Mutational analysis of a minibinder against a ubiquitin-like domain

Target, a ubiquitin-like domain-containing protein from Rhabditina: MDLNVIVYNKTRKLAGHSFKVAAPQAVTVAELKKLIEKTAGVPHALQCICYGSEQLEDSIRLEEIGVRSGYTIYSTPTLVEIPNLPNL

Starting minibinder: SPDEVRQLTRRLRPFVRRLARKYGSPLFRELDDALARGASDEELERIEERIIRRVPMSAKDKFLFTNGMNHLIDVINQ

The site centers on the target's Tyr51–Gln55 loop and includes Ile65, Gly66 and the Tyr71–Thr76 segment, all engaged by binder helices 1 and 4. Structures and effects on binding are computed, not measured. Each mutant is compared with the parent sequence, the best design up to that point. Mutations always refer to the binder.

The Glu48Gly/Ala59Pro mutant's affinity is estimated to be far higher than that of the starting design. Neither original residue holds a steady contact. Gly48 in helix 3 now grazes target Leu88, and Pro59 in helix 4 grazes target Ile82. These marginal contacts do not explain the gain. The mutant becomes the parent sequence.

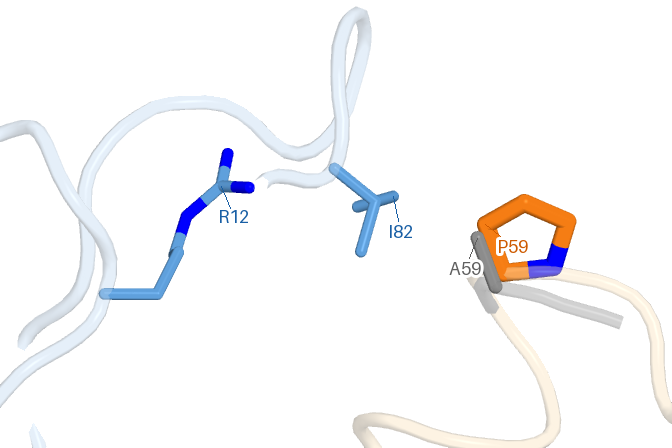
Ala59Pro beside target Arg12 and Ile82, with the old side chain in gray, the new one in orange and target residues in blue. These views use one predicted model apiece and draw its polar contacts as dashes; the text goes by what most predictions agree on, which may be fewer bonds.

Glu4Lys/Pro59Ile gives a large predicted loss of affinity. Glu4 in helix 1 normally rests on target Tyr71, but the mutant cannot be placed reliably. Either the charge reversal or the removal of proline could be responsible.

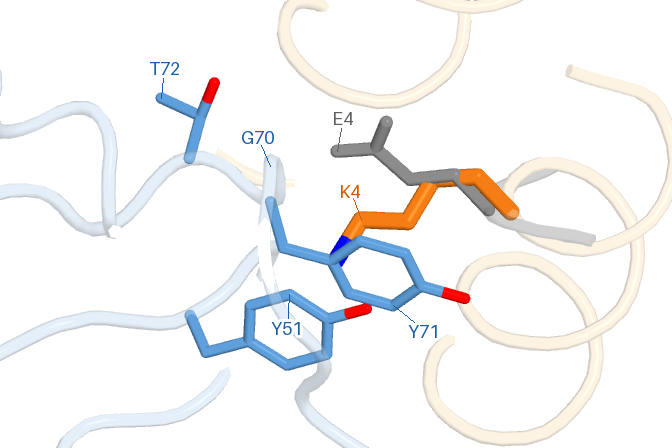
Glu4Lys, overlaid on the parent pose, with target Tyr71 and Thr72.

The binder bearing Glu4Val/Lys62Glu is predicted to adhere less well than the parent sequence. Val4 still lies against target Tyr71, whereas Glu62 in helix 4 gives up the lysine's contact with target Leu85. Binder Thr66 also leaves target Leu88, so reduced nonpolar packing may contribute.

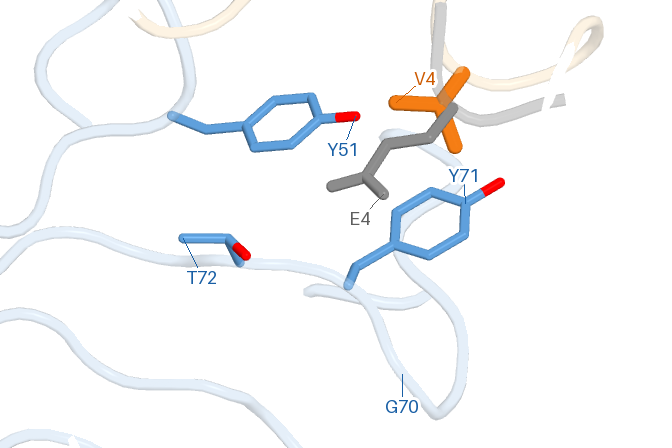
Glu4Val with target Tyr71 and Thr72.

Given Glu49Arg/Asn67Ile, the binder is expected to bind much worse. Asn67 in helix 4 hydrogen-bonds to target Tyr8 and the Gly52 backbone; isoleucine cannot, and instead packs against target Cys50, Tyr74 and Leu85. Arg49 in helix 3 gains a bond to the target's Asn87 backbone. The new contacts may not compensate for the lost amide.

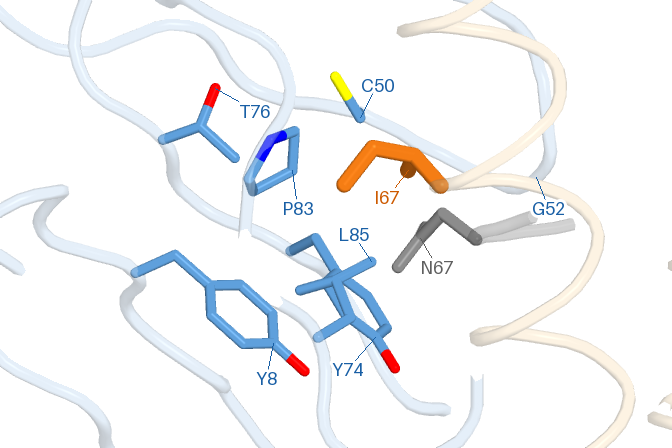
Asn67Ile with target Tyr8, Cys50, Gly52, Tyr74 and Leu85.

For Leu8Ala/Arg11Tyr, the computed result is a large loss. In helix 1, Ala8 hardly reaches target Tyr51, against which leucine packs. Tyr11 keeps the arginine's neighbors and bonds to the target's Ile65 backbone, but cannot form the salt bridge to target Glu54. Binder Gly68 and His71 also lose their hydrogen bonds to target Gly52.

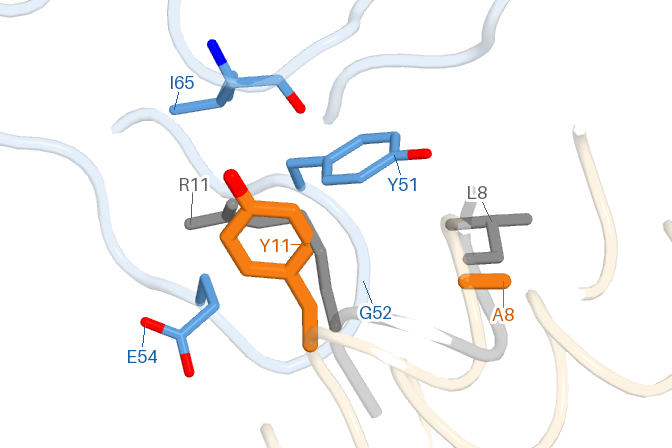
Arg11Tyr and Leu8Ala with target Tyr51, Glu54 and Ile65.

After Gln7Asn/Pro56Arg, the binder is predicted to bind more tightly. Asn7 in helix 1 keeps the glutamine's hydrogen bond to the target's Ile65 backbone and adds bonds to target Tyr51 and the Gly66 backbone. The shorter amide may fit this spot better, although Arg56, a loop residue without steady contacts, could act indirectly. Both mutations are carried forward.

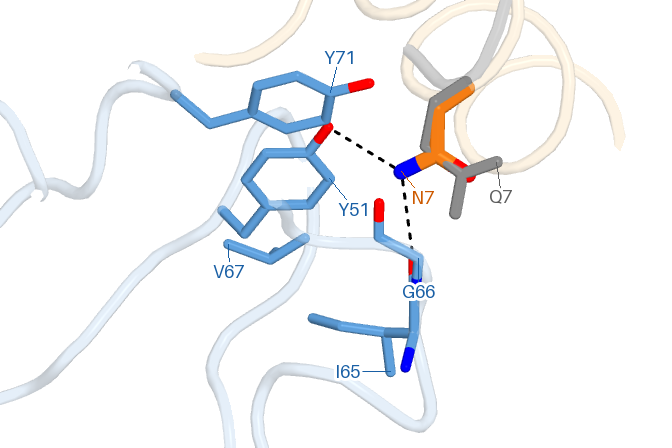
Gln7Asn with target Tyr51, Ile65 and Gly66.

The Phe63Leu/His71Trp mutant's affinity is estimated to be far below that of the parent sequence, and its pose is uncertain. Both mutations lie in helix 4, where Phe63 covers target Tyr8, Thr76 and Ile82. His71 sits among target Tyr51, Thr72 and Tyr74 and bonds to the Gly52 backbone, a space that may be too small for tryptophan.

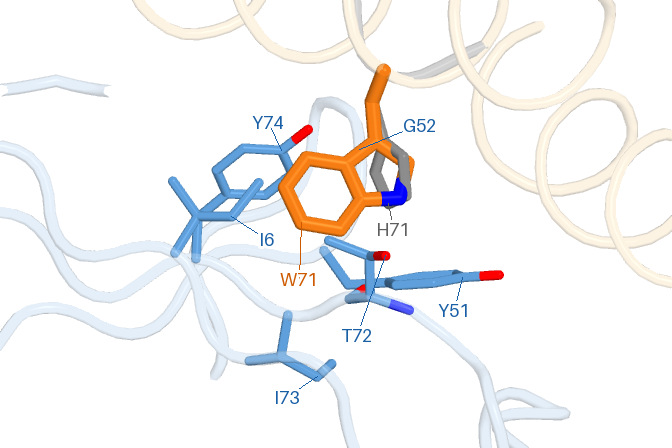
His71Trp, overlaid on the parent pose, with target Tyr51, Gly52, Thr72 and Tyr74.

Asn7Gln/Gly48Glu, which restores two starting residues, leads to a large predicted drop in affinity. Gln7 keeps the bond to target Ile65 but loses those to Tyr51 and Gly66, and the pose shifts. This is consistent with a preference for asparagine, though Glu48 may share the blame despite having no steady contact.

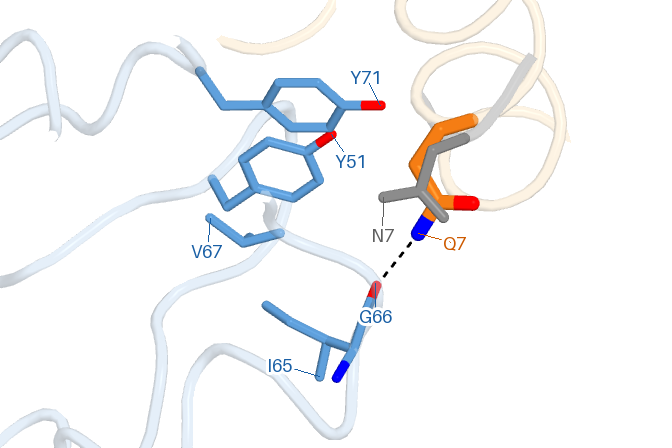
Asn7Gln with target Tyr51, Ile65 and Gly66.

The binder bearing Phe15Ser/Val75Ala is predicted to hold the target better than the parent sequence. In helix 1, Ser15 replaces a phenyl ring resting on target Ser53 with a hydrogen bond, plausibly a better match for this small polar residue. Position 75 in helix 4 has no steady contact before or after, and its contribution is unresolved. This mutant becomes the parent sequence.

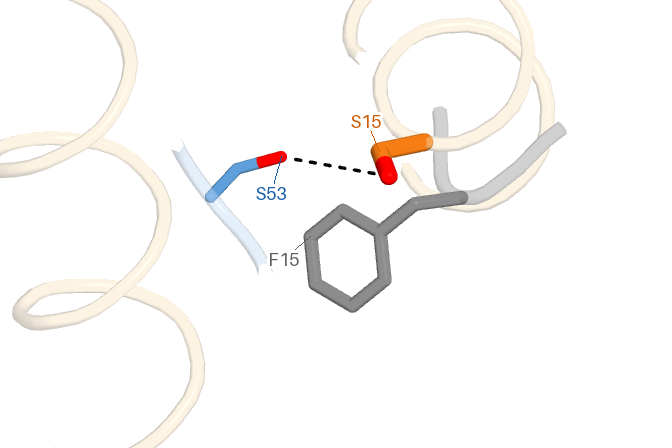
Phe15Ser with target Ser53.

With Asp3Ala/Gly68Leu, binding is expected to be much weaker, and no reliable pose emerges. Asp3 bonds to target Tyr71 through its backbone, which alanine could also do. Gly68 in helix 4 lies close enough to target Gly52 for a backbone-to-backbone hydrogen bond, so crowding by leucine is the likelier cause.

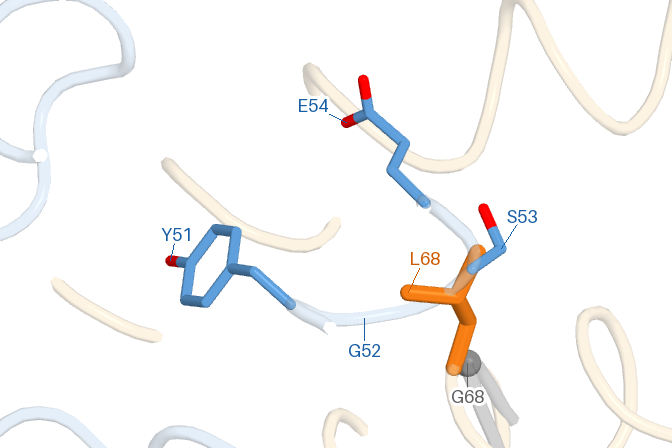
Gly68Leu, overlaid on the parent pose, with target Tyr51 through Glu54.

For Arg11Trp/Asn67Val, the calculation returns a large loss. Trp11 packs against target Tyr51 and Ile65 but forfeits the Glu54 salt bridge. Val67 touches target Tyr8 without hydrogen-bonding to it, and the bonds from binder positions 67, 68 and 71 to target Gly52 disappear. Hydrophobic packing again seems a poor substitute for these polar interactions.

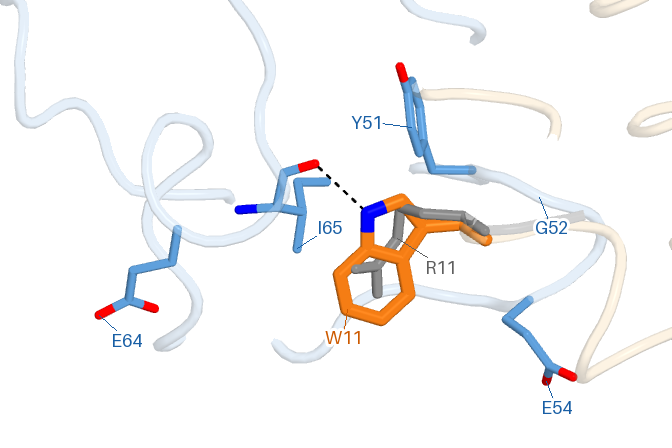
Arg11Trp with target Tyr51, Glu54 and Ile65.

After Arg11Leu/His71Val, the modelled binding is much looser. Leu11 touches target Glu54 but cannot pair with its charge. Val71 retains only a contact with target Gly52, losing the histidine's hydrogen bond and its packing against target Tyr51, Thr72 and Tyr74. Valine is probably too small for this space.

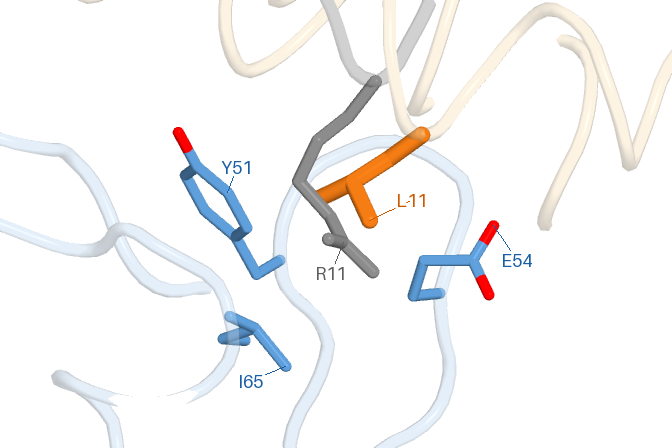
Arg11Leu with target Tyr51, Glu54 and Ile65.

The Asp3Trp/Arg11Asn mutant's affinity is estimated to be lower than that of the parent sequence. Trp3 preserves the backbone bond to target Tyr71. Asn11 bonds to the target's Ile65 backbone but loses both the salt bridge and the packing supplied by arginine's long chain, which may account for the decline.

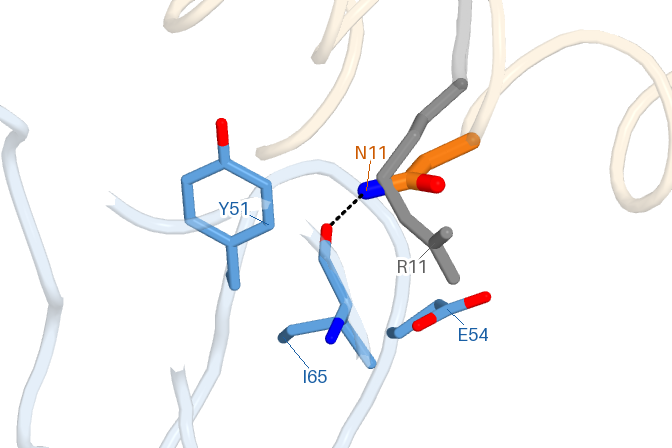
Arg11Asn with target Tyr51, Glu54 and Ile65.

Leu8Ile/Arg11Tyr leaves predicted affinity about unchanged. Ile8 only brushes target Tyr51 and Gly52, while Tyr11 packs against target Glu54 and Ile65 and bonds to the latter's backbone. The salt bridge therefore appears dispensable here. The contrast with Leu8Ala/Arg11Tyr suggests that position 8 needs bulk, although the two mutants have different parents. The parent sequence is retained.

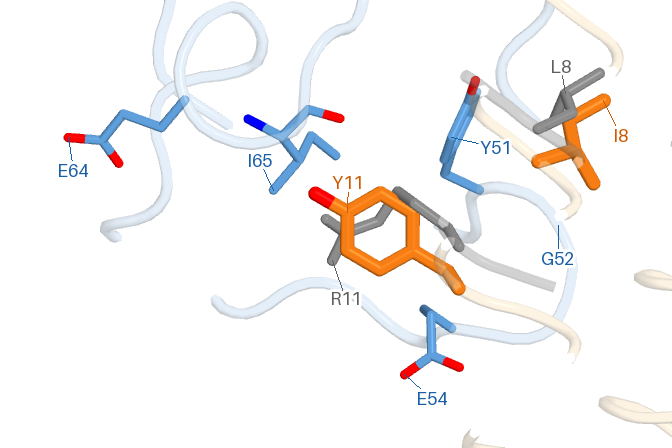
Arg11Tyr and Leu8Ile with target Tyr51, Gly52, Glu54 and Ile65.

The binder bearing Leu8Ile/Asn67Glu is predicted to adhere far less well and has no dependable pose. Since Ile8 is tolerated in the preceding mutant, Glu67 is the more probable cause. Its carboxylate cannot donate a hydrogen bond as asparagine does, and would bring a charge close to the target's Gly52 backbone.

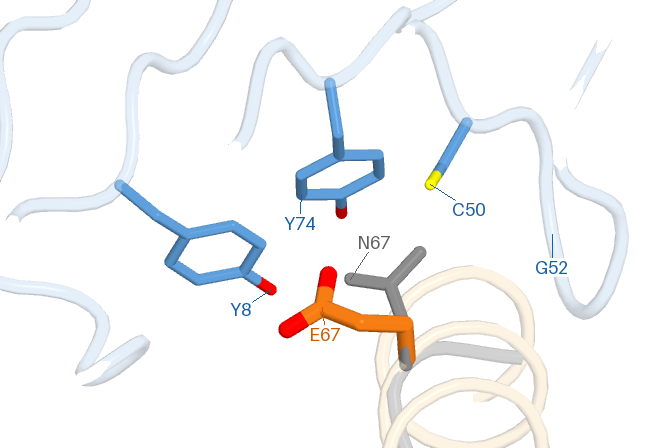
Asn67Glu, overlaid on the parent pose, with target Tyr8, Gly52 and Tyr74.

If the binder is given Glu4Arg/Gly68Pro, predicted binding falls sharply, and its placement becomes uncertain. Arg4 reverses the charge of a residue that bonds to the target's Thr72 backbone. Proline lacks a backbone NH and tends to distort helices, so Pro68 could also disrupt the close approach to target Gly52.

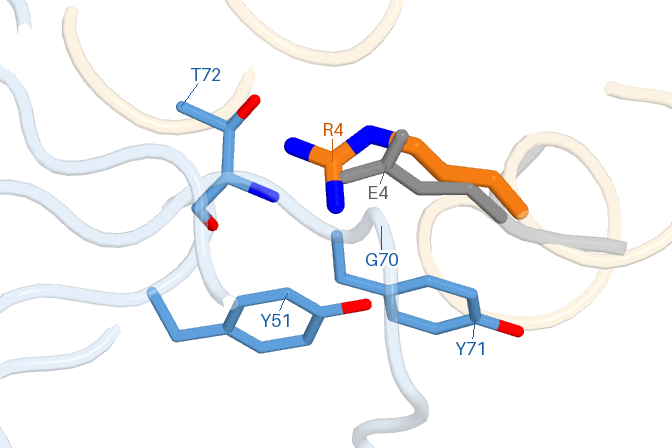
Glu4Arg, overlaid on the parent pose, with target Tyr71 and Thr72.

For Glu4Ile/Leu64Gly, the prediction is a large loss, with no trustworthy pose. Isoleucine has no polar group to bond to target Thr72. Glycine removes the side chain that rests on target Ser53 and may loosen helix 4. The two effects cannot be separated.

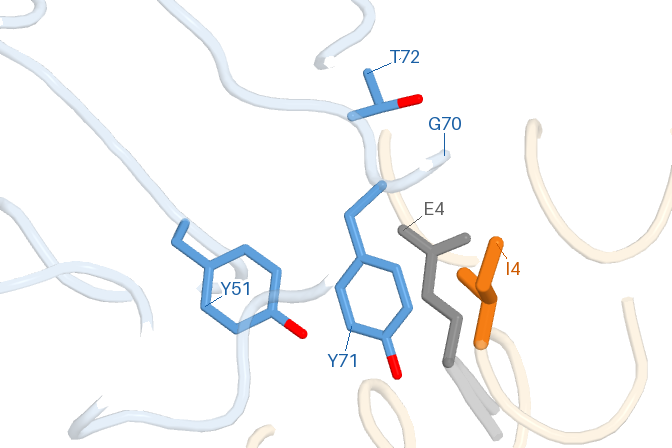
Glu4Ile with target Tyr71 and Thr72.

After Leu64Val/Gln78Tyr, the binder is expected to bind much more weakly. Val64 still touches target Ser53 and adds a backbone bond to it, but binder Ser15 loses its own bond to that serine, and binder Arg11 packs less against target Glu54. The C-terminal residue has no steady contact in either form. The shorter, branched valine may alter how the helices sit.

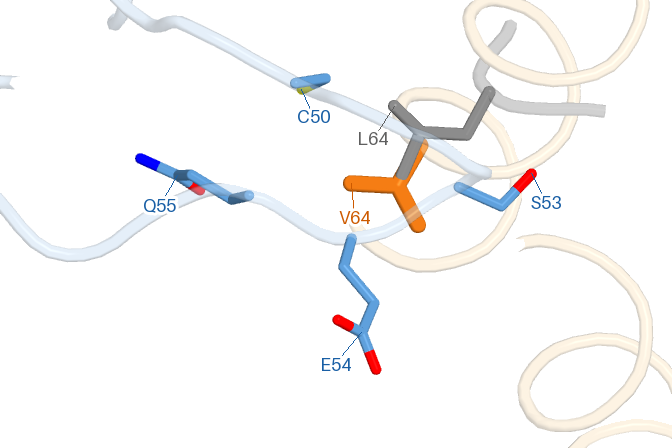
Leu64Val with target Ser53, Glu54 and Gln55.

The Asn7His/Arg11Gly mutant's affinity is estimated to be lower than that of the parent sequence. His7 hydrogen-bonds to target Tyr51 and the Ile65 backbone but loses the bond to Gly66. Gly11 only skims target Ser53 and Glu54, and the missing packing and salt bridge plausibly contribute to the loss.

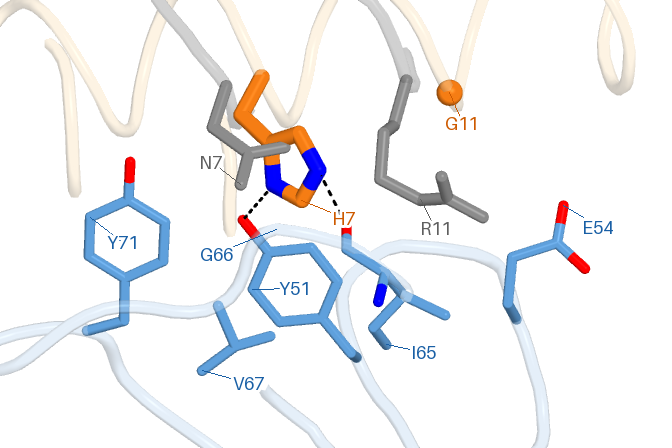
Asn7His and Arg11Gly with target Tyr51, Glu54, Ile65 and Gly66.

The best design overall carries Gln7Asn/Phe15Ser/Glu48Gly/Pro56Arg/Ala59Pro/Val75Ala. Its interface is modelled with confidence, and it is predicted to bind far better than the starting design.

Final sequence: SPDEVRNLTRRLRPSVRRLARKYGSPLFRELDDALARGASDEELERIGERIIRRVRMSPKDKFLFTNGMNHLIDAINQ

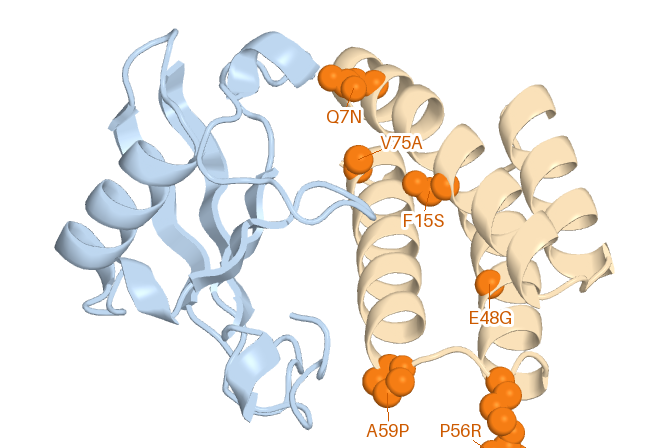
The final complex, with the target in pale blue, the binder in pale orange and the side chains that differ from the start as orange spheres.

The predictions favor a binder that fits closely around the target's Tyr51–Glu54 loop and hydrogen-bonds to its exposed backbone, though paired mutations leave individual preferences tentative. In helix 4, they favor an amide at 67, glycine at 68 and histidine at 71, all bonding to target Gly52. Phe63 covers target Tyr8 and Thr76, and Leu64 rests on target Ser53.

In helix 1, they favor glutamate at 4 beside target Tyr71 and Thr72, a short amide at 7 for the target's Ile65–Gly66 backbone, and a small hydroxyl at 15 for target Ser53. Position 8 appears to need a bulky aliphatic residue against target Tyr51. Position 11 suits arginine, which pairs with target Glu54, although tyrosine can serve alongside Ile8. Gly48 and Pro59 accompany a large predicted gain that their contacts do not explain.

The predictions argue against basic or hydrophobic residues at 4, hydrophobic or acidic residues at 67, added bulk at 68, a much larger or smaller residue at 71, and shorter side chains at 8, 11 and 64.